# Side-chain replacements in a minibinder against ferredoxin

The target is a ferredoxin from Bacillota.

Target sequence: MNATLMAPSTQYQACIDACNKCAQLCQECFRMCLLEADVKAREHCIMDLVDCAEICSTAACAMSRRSFHVNELCSSCATICDECASQCSKFPQEHCKMCADACRQCANECRKMDNMV

Starting binder sequence: GPSEAEVEDLRIKLEVIAKIFYEKSGRPRDMVMRMVDSIAEIYRRGEATEEEALIVLFNELKRLYKAGSTEALTLEQLAEAVRRYKRAVAAAES

The two are predicted to dock like this:
């Protein structure tokens, strides 16, 4: 992929926004999943939500300060967000669906950043 | 106050939280479970709702993990953390 075709500043802000939204929804979904009666069945999802919120916040911060490690952090973020979306998709509640969608969107934006080497 | 069945249901949820810290973080299981026991007792006393117990336990374990502490909070310290959480929620709702 030719990274010079995608303006970094425009792509940068879109990815930052997606990561921040995803981090927020992962935290909200974490709280709501803990309150569900079937919490034991959600253990993997809950663990992924914690990791996803943290990596998304970390990636947004790194992009904001133009870290030398943006590509590495965004690559990790995309992987974790894909896993989190997969886990959230197993459950029917609105907070799970919203989180899964935000995680997929964030992963897509993060892959764009990784491809801008 | 909550029934014994309600306390047992909460304990199942608290143990999901506990696993985050002792399976992944390398924290001693005894330290984490002592805090589970303490927060469950606060709930039994009617001093916390289910949500308050769950969120406060997670927040305090995360703080101890990031600080590198190996010492559990006492029941009194956790009860104060619950009271602080209640105050913060009340202020945000105004």
């Amino acid at each position: 992929m030719n990274a010079t075709l995608m303006a970094p500043s425009t792509q940068y802000q879109a990815c930052i926004d997606a990561c921040n939204k995803c981090a927020q929804l992962c935290q909200e979904c974490f709280r709501m999943c803990l309150l569900e009666a079937d919490v034991k069945a959600r253990e993997h999802c809950i663990m992924d939500l914690v990791d996803c919120a943290e990596i998304c916040s970390t990636a947004a911060c790194a992009m904001s300060r133009r870290s030398f490690h943006v590509n590495e952090l965004c690559s990790s973020c995309a992987t974790i967000c894909d896993e989190c979306a997969s886990q959230c998709s197993k459950f029917p509640q609105e907070h799970c669906k919203m989180c899964a969608d935000a995680c997929r969107q964030c992963a897509n934006e993060c892959r764009k950043m990784d491809n801008m080497v | 106050g909550p029934s014994e069945a309600e306390v047992e249901d909460l304990r199942i949820k608290l143990e999901v939280i506990a696993k985050i810290f002792y399976e992944k973080s390398g924290r001693p299981r005894d330290m984490v479970m002592r805090m589970v026991d303490s927060i469950a007792e606060i709930y039994r006393r009617g001093e916390a709702t289910e949500e308050e117990a769950l969120i406060v336990l997670f927040n305090e374990l995360k703080r101890l993990y990031k600080a590198g502490s190996t010492e559990a909070l006492t029941l009194e310290q956790l009860a104060e953390a619950v009271r602080r959480y209640k105050r913060a929620v009340a202020a945000a709702e105004s």

All structures and binding outcomes here are computed predictions rather than measurements.

## Ile20Met and Phe58Leu

Binder Ile20 rests against target Met47, and binder Phe58 against target Phe30 and Val50. Does the Ile20Met, Phe58Leu mutant outperform the reference, the best design so far and for now the starting one?

No, it is predicted to underperform. It has no reliable modelled placement, so contacts cannot show which replacement is responsible.

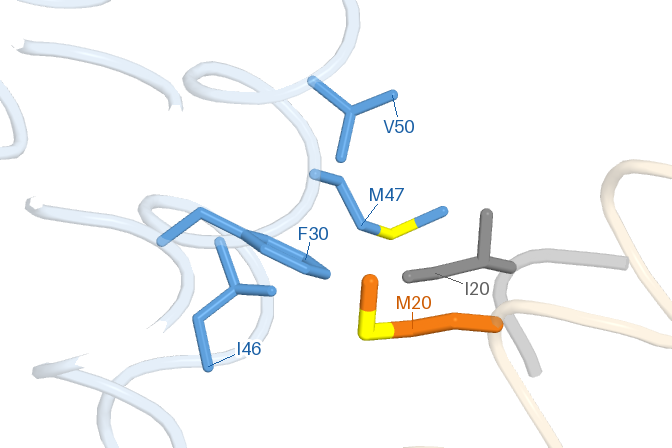
Ile20Met near target Phe30, Ile46, Met47 and Val50, with the old side chain gray, the new one orange and target residues blue. These views use one predicted model apiece and draw its polar contacts as dashes; the text counts only contacts that most of the models share.

## Lys13Arg

Lys13, in the binder's first helix, hydrogen-bonds to the backbone of target Leu35 and touches target Val39. Does Lys13Arg cost any binding?

No, predicted binding gains greatly, and this mutant becomes the reference. Arg13 keeps the Val39 contact and bonds to the target backbone at Leu34 and Glu36, probably because its branched guanidinium group can reach separate carbonyls. Binder Val16 and Lys19 gain packing against target Ile46 and Glu43 respectively, while binder Leu54 eases off target Leu34.

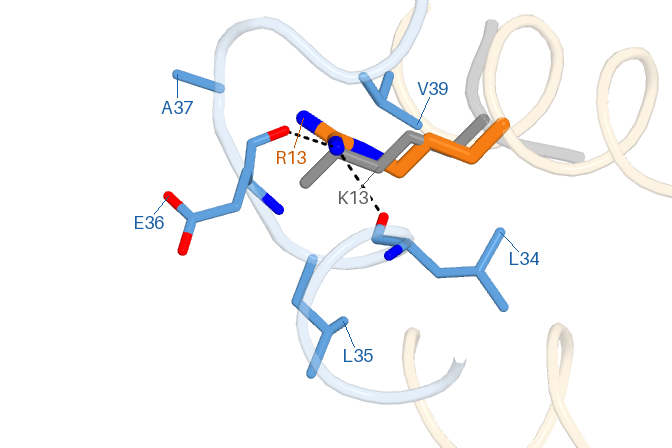
Lys13Arg beside target Leu34, Leu35, Glu36 and Val39.

## Glu50Lys and Phe58Leu

In the binder's third helix, Glu50 meets target Leu35, and Phe58 covers target Phe30 and Val50. What would you expect Glu50Lys with Phe58Leu to do to binding?

They probably weaken it greatly, so the reference stays. Lys50 makes no lasting contact, and Leu58 reaches only Phe30. Lost packing may explain this, though neither replacement is isolated.

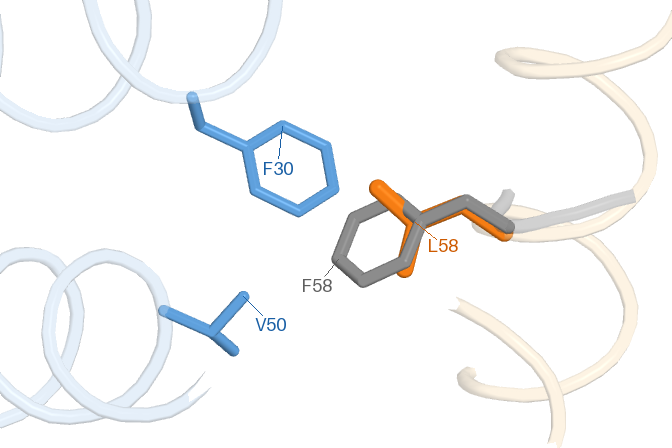
Phe58Leu beside target Phe30 and Val50.

## Ile55Met

Ile55, in the binder's third helix, only grazes target Arg31. What happens to binding with Ile55Met?

It improves in the prediction, and Met55 joins the reference. The longer, flexible methionine lies against Arg31, which seems to outweigh the loss of packing between binder Lys19 and target Glu43.

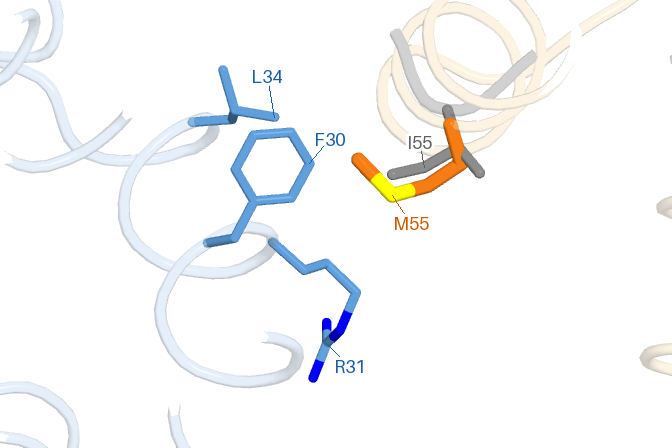
Ile55Met beside target Phe30, Arg31 and Leu34.

## Ile12Tyr and Leu54Val

Binder Ile12 touches target Lys40, while binder Leu54 brushes target Leu34 and Leu35. Is it true that the Ile12Tyr, Leu54Val mutant outperforms the reference?

It is not; predicted binding is far weaker. Tyr12 meets target Val39 and Lys40, but Val54 has no stable partner. Binder Ile20 and Glu51 pick up target Phe30 and Leu35 respectively, while binder Phe58 loses target Val50. The helices may sit less snugly, through either replacement or both.

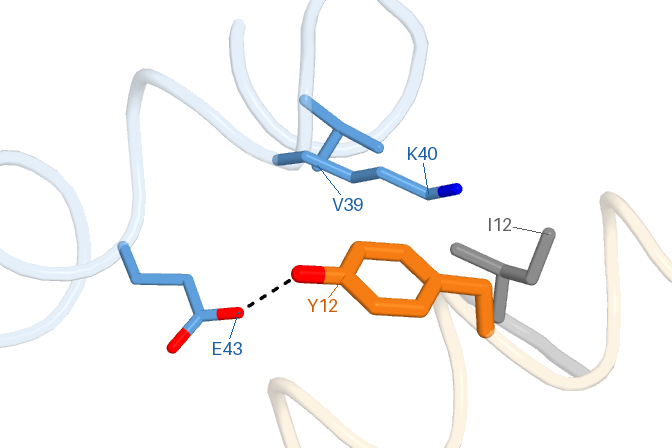
Ile12Tyr beside target Val39, Lys40 and Glu43.

## Arg13Asn

Binder Arg13 holds the target backbone at Leu34 and Glu36. Does the Arg13Asn mutant outperform the reference?

No, it is predicted to fall far behind, with no dependable binding position. Asparagine can donate hydrogen bonds but is probably too short to make these.

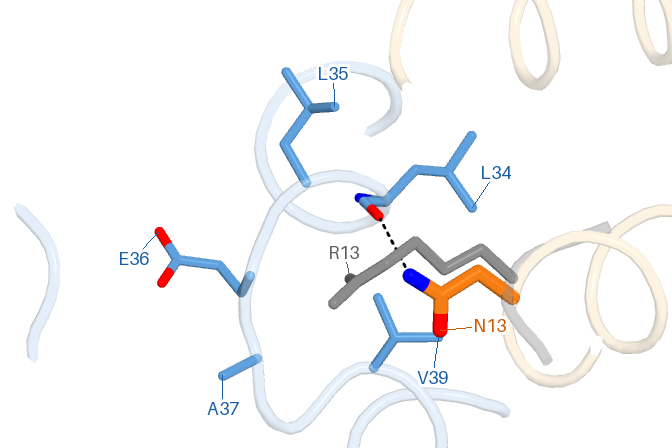
Arg13Asn beside target Leu34, Glu36 and Val39.

## Val16Ile and Ser25Arg

Binder Val16 touches target Glu43 and Ile46, while Ser25, in a binder loop, has no regular partner. Does Val16Ile with Ser25Arg cost any binding?

No, modelled binding gains, and both replacements enter the reference. Ile16 additionally reaches target Val39, and Arg25 forms salt bridges with target Asp51 and Glu54. Binder Glu51 shifts its packing from target Arg31 to Leu35, and binder Glu23 nears the similarly charged target Glu43. Fuller packing, the new charge pairing or both could explain the gain.

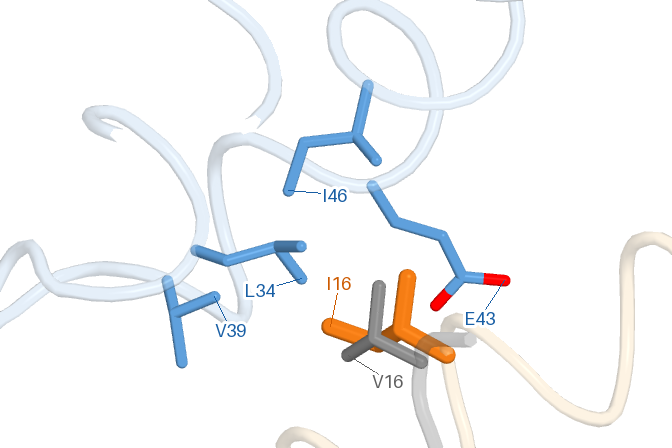
Val16Ile beside target Val39, Glu43 and Ile46.

## Ile16Asn

Binder Ile16 nestles among target Val39, Glu43 and Ile46. What would you expect from Ile16Asn?

Binding is expected to weaken sharply, and no trustworthy placement emerges. A polar amide likely suits this largely greasy patch poorly.

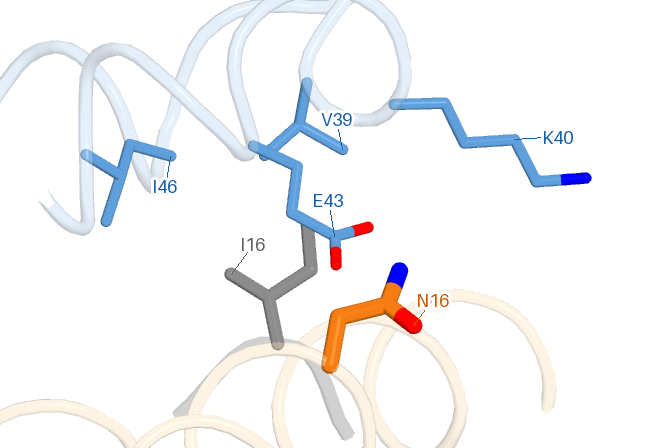
Ile16Asn, laid onto the reference's pose, beside target Val39, Glu43 and Ile46.

## Arg13Asp

Binder Arg13 bonds to the backbone where a target helix ends. What happens with Arg13Asp?

Predicted binding gets much weaker, and the binder's position becomes uncertain. Short, negative aspartate cannot donate those hydrogen bonds and may be repelled by the carbonyl oxygens.

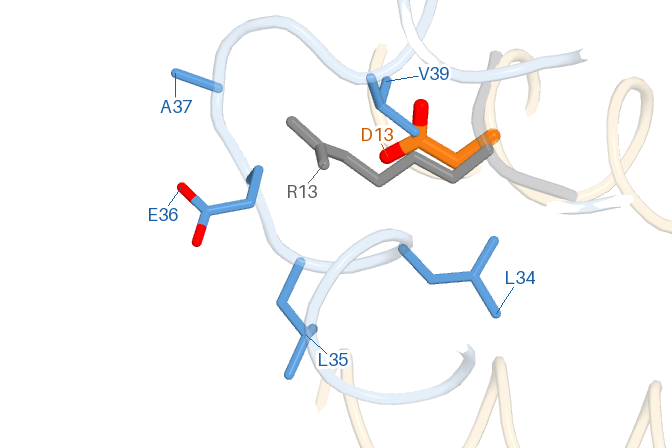
Arg13Asp, laid onto the reference's pose, beside target Leu34, Glu36 and Val39.

## Phe58Val

Binder Phe58 spans target Phe30 and Val50. Is it fair to say that the Phe58Val mutant outperforms the reference?

No, it underperforms by a wide predicted margin. Val58 keeps Phe30 but loses Val50, suggesting that spanning both takes a large side chain. Binder Glu23 no longer crowds target Glu43, which does not compensate.

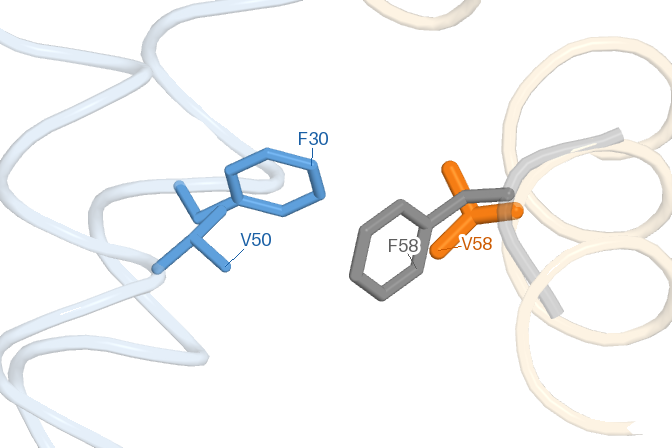
Phe58Val beside target Phe30 and Val50.

## Lys24Gly

Lys24, ending the binder's first helix, leans on target Met47. Does the Lys24Gly mutant outperform the reference?

No, they are predicted to perform alike, so Lys24 stays. Gly24 drops the contact, binder Ile20 moves from target Met47 to Phe30, and binder Glu23 parts from target Glu43. The lysine's contact may be minor, or these shifts may offset its loss.

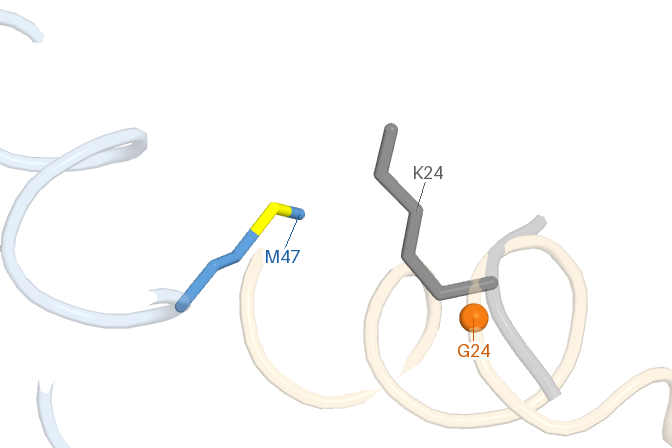
Lys24Gly beside target Met47.

## Ile17Trp

Ile17, in the binder's first helix, sits against target Leu34. Does Ile17Trp cost any binding?

Yes, much predicted binding is lost, and no convincing complex appears. Tryptophan is hydrophobic too, but probably too bulky here.

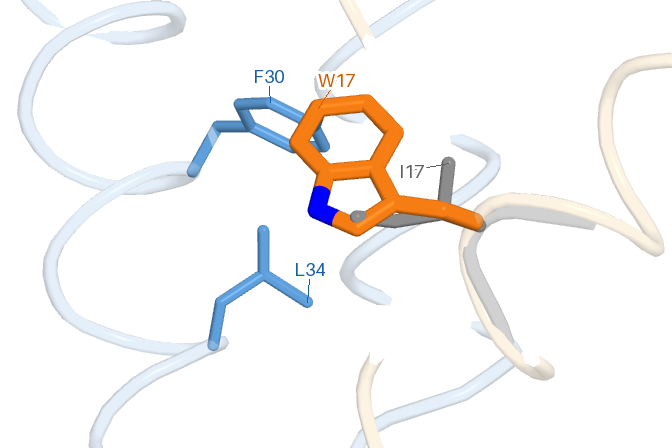
Ile17Trp beside target Phe30 and Leu34.

## Arg13Leu and Ile17Leu

Binder Arg13 and Ile17 both engage target Leu34, by hydrogen bonding and packing respectively. What would you expect from Arg13Leu with Ile17Leu?

Binding is expected to weaken greatly, with no dependable placement. Leucine cannot supply arginine's hydrogen bonds, a plausible cause, although the altered shape at position 17 may contribute.

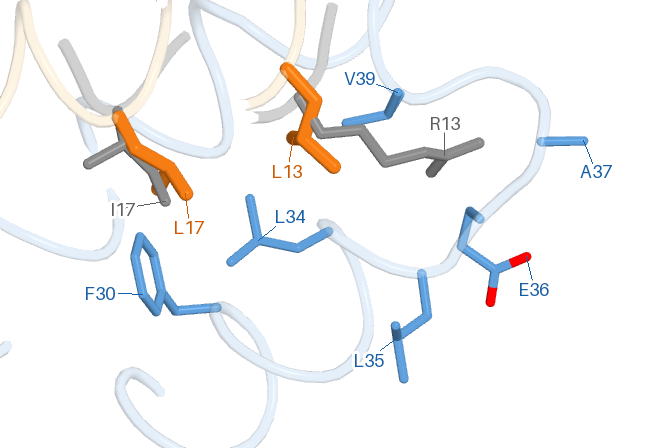
Arg13Leu and Ile17Leu beside target Phe30, Leu34, Glu36 and Val39.

## Glu50Ala

Binder Glu50 lies against target Leu35. What happens with Glu50Ala?

Predicted binding is roughly unchanged, and the reference keeps Glu50. Alanine makes no persistent contact, so this packing appears dispensable.

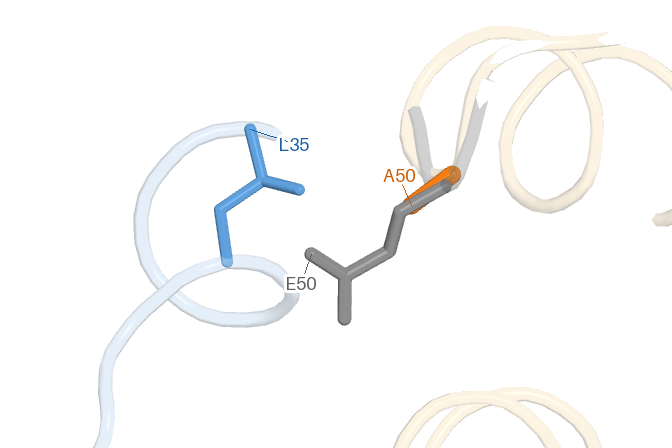
Glu50Ala beside target Leu35.

## Glu51Gln

Binder Glu51 forms a salt bridge with target Arg31 and touches target Leu35. Is it true that the Glu51Gln mutant outperforms the reference?

No, computed performance is on par, and Glu51 stays. Gln51 hydrogen-bonds to Arg31 and rests against both target residues, apparently making up for the charge pair.

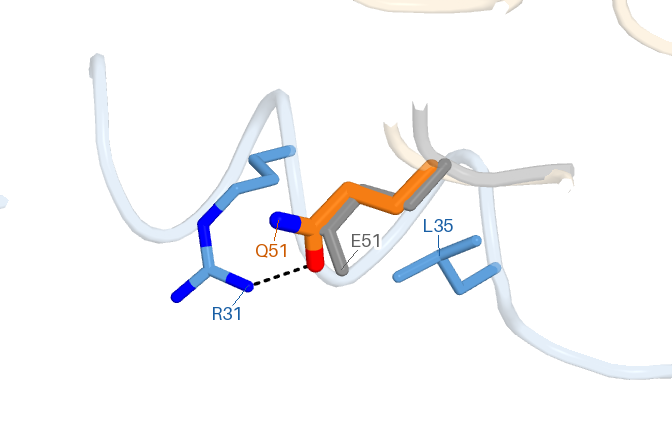
Glu51Gln beside target Arg31 and Leu35.

## Lys19Tyr and Glu50Arg

Binder Lys19 pairs with target Glu43 and touches target Met47, while binder Glu50 meets target Leu35. Does the Lys19Tyr, Glu50Arg mutant outperform the reference?

No, it is predicted to underperform. Tyr19 keeps Met47 but forfeits the salt bridge, Arg50 only skims Leu35, and binder Glu23 draws away from target Glu43. The lost bridge is a likely contributor, but the two replacements cannot be separated.

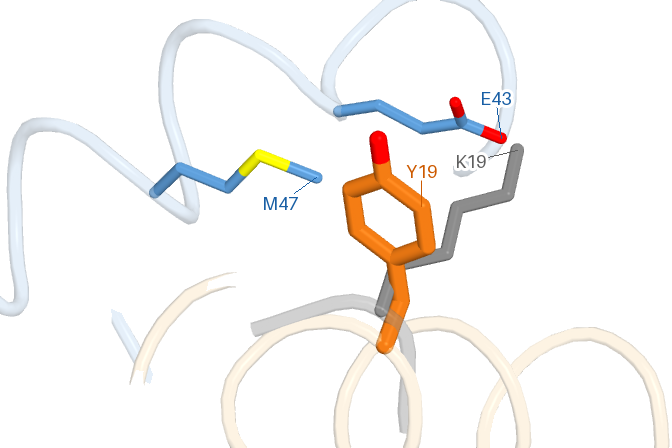
Lys19Tyr beside target Glu43 and Met47.

## Ile12Asp and Arg13Tyr

Binder Ile12 touches target Lys40, and binder Arg13 grips the target backbone. Does Ile12Asp with Arg13Tyr cost any binding?

Yes, the predicted loss is large, and the binder has no reliable placement. Tyrosine probably cannot reproduce arginine's bonds, and aspartate removes hydrophobic surface; either could matter.

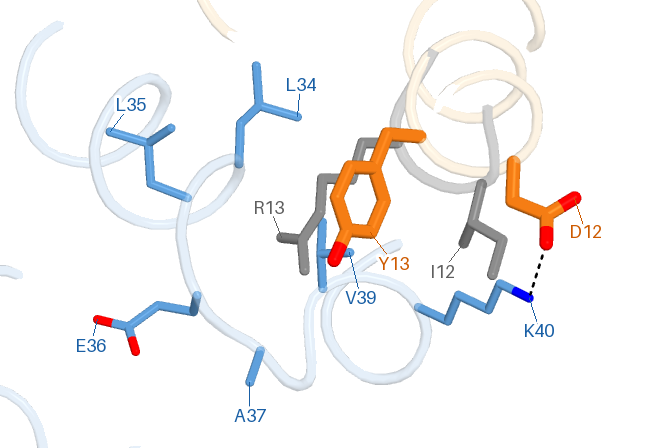
Arg13Tyr and Ile12Asp beside target Leu34, Glu36, Val39 and Lys40.

## What this target wants from a binder

The best design carries Lys13Arg, Val16Ile, Ser25Arg and Ile55Met. It is predicted to bind far better than the start, with a confidently modelled interface.

Final binder sequence: GPSEAEVEDLRIRLEIIAKIFYEKRGRPRDMVMRMVDSIAEIYRRGEATEEEALMVLFNELKRLYKAGSTEALTLEQLAEAVRRYKRAVAAAES

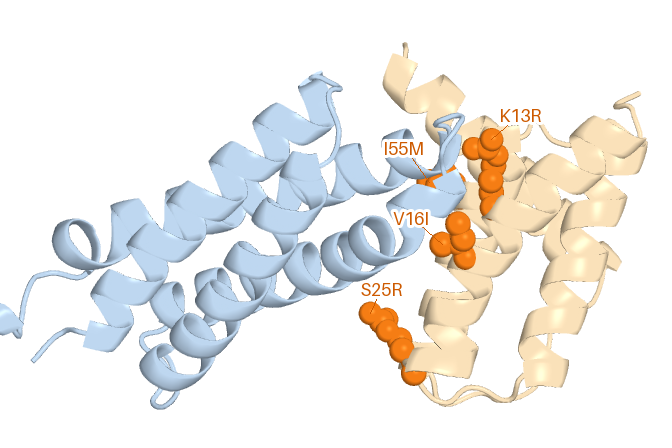
The final complex, with the target pale blue, the binder pale orange and side chains that differ from the start as orange spheres.

On the binder's first helix, the predictions favor arginine at 13 to bond with the backbone of target Leu34 and Glu36. They also favor moderately sized hydrophobic side chains, here isoleucines, at 16 against target Val39 and Ile46 and at 17 against target Leu34. On the third helix, they favor methionine at 55 along target Arg31 and a large ring at 58 across target Phe30 and Val50.

Binder Lys19, Arg25 and Lys62 complement the target's acidic Glu43, Asp51 and Glu54, while binder Ile12 and Ile20 add packing, though none of these is tested alone. Binder positions 24, 50 and 51 tolerate glycine, alanine and glutamine respectively.

The predictions argue against short or acidic side chains at binder position 13, a polar one at 16, a bulky one at 17 and a small one at 58.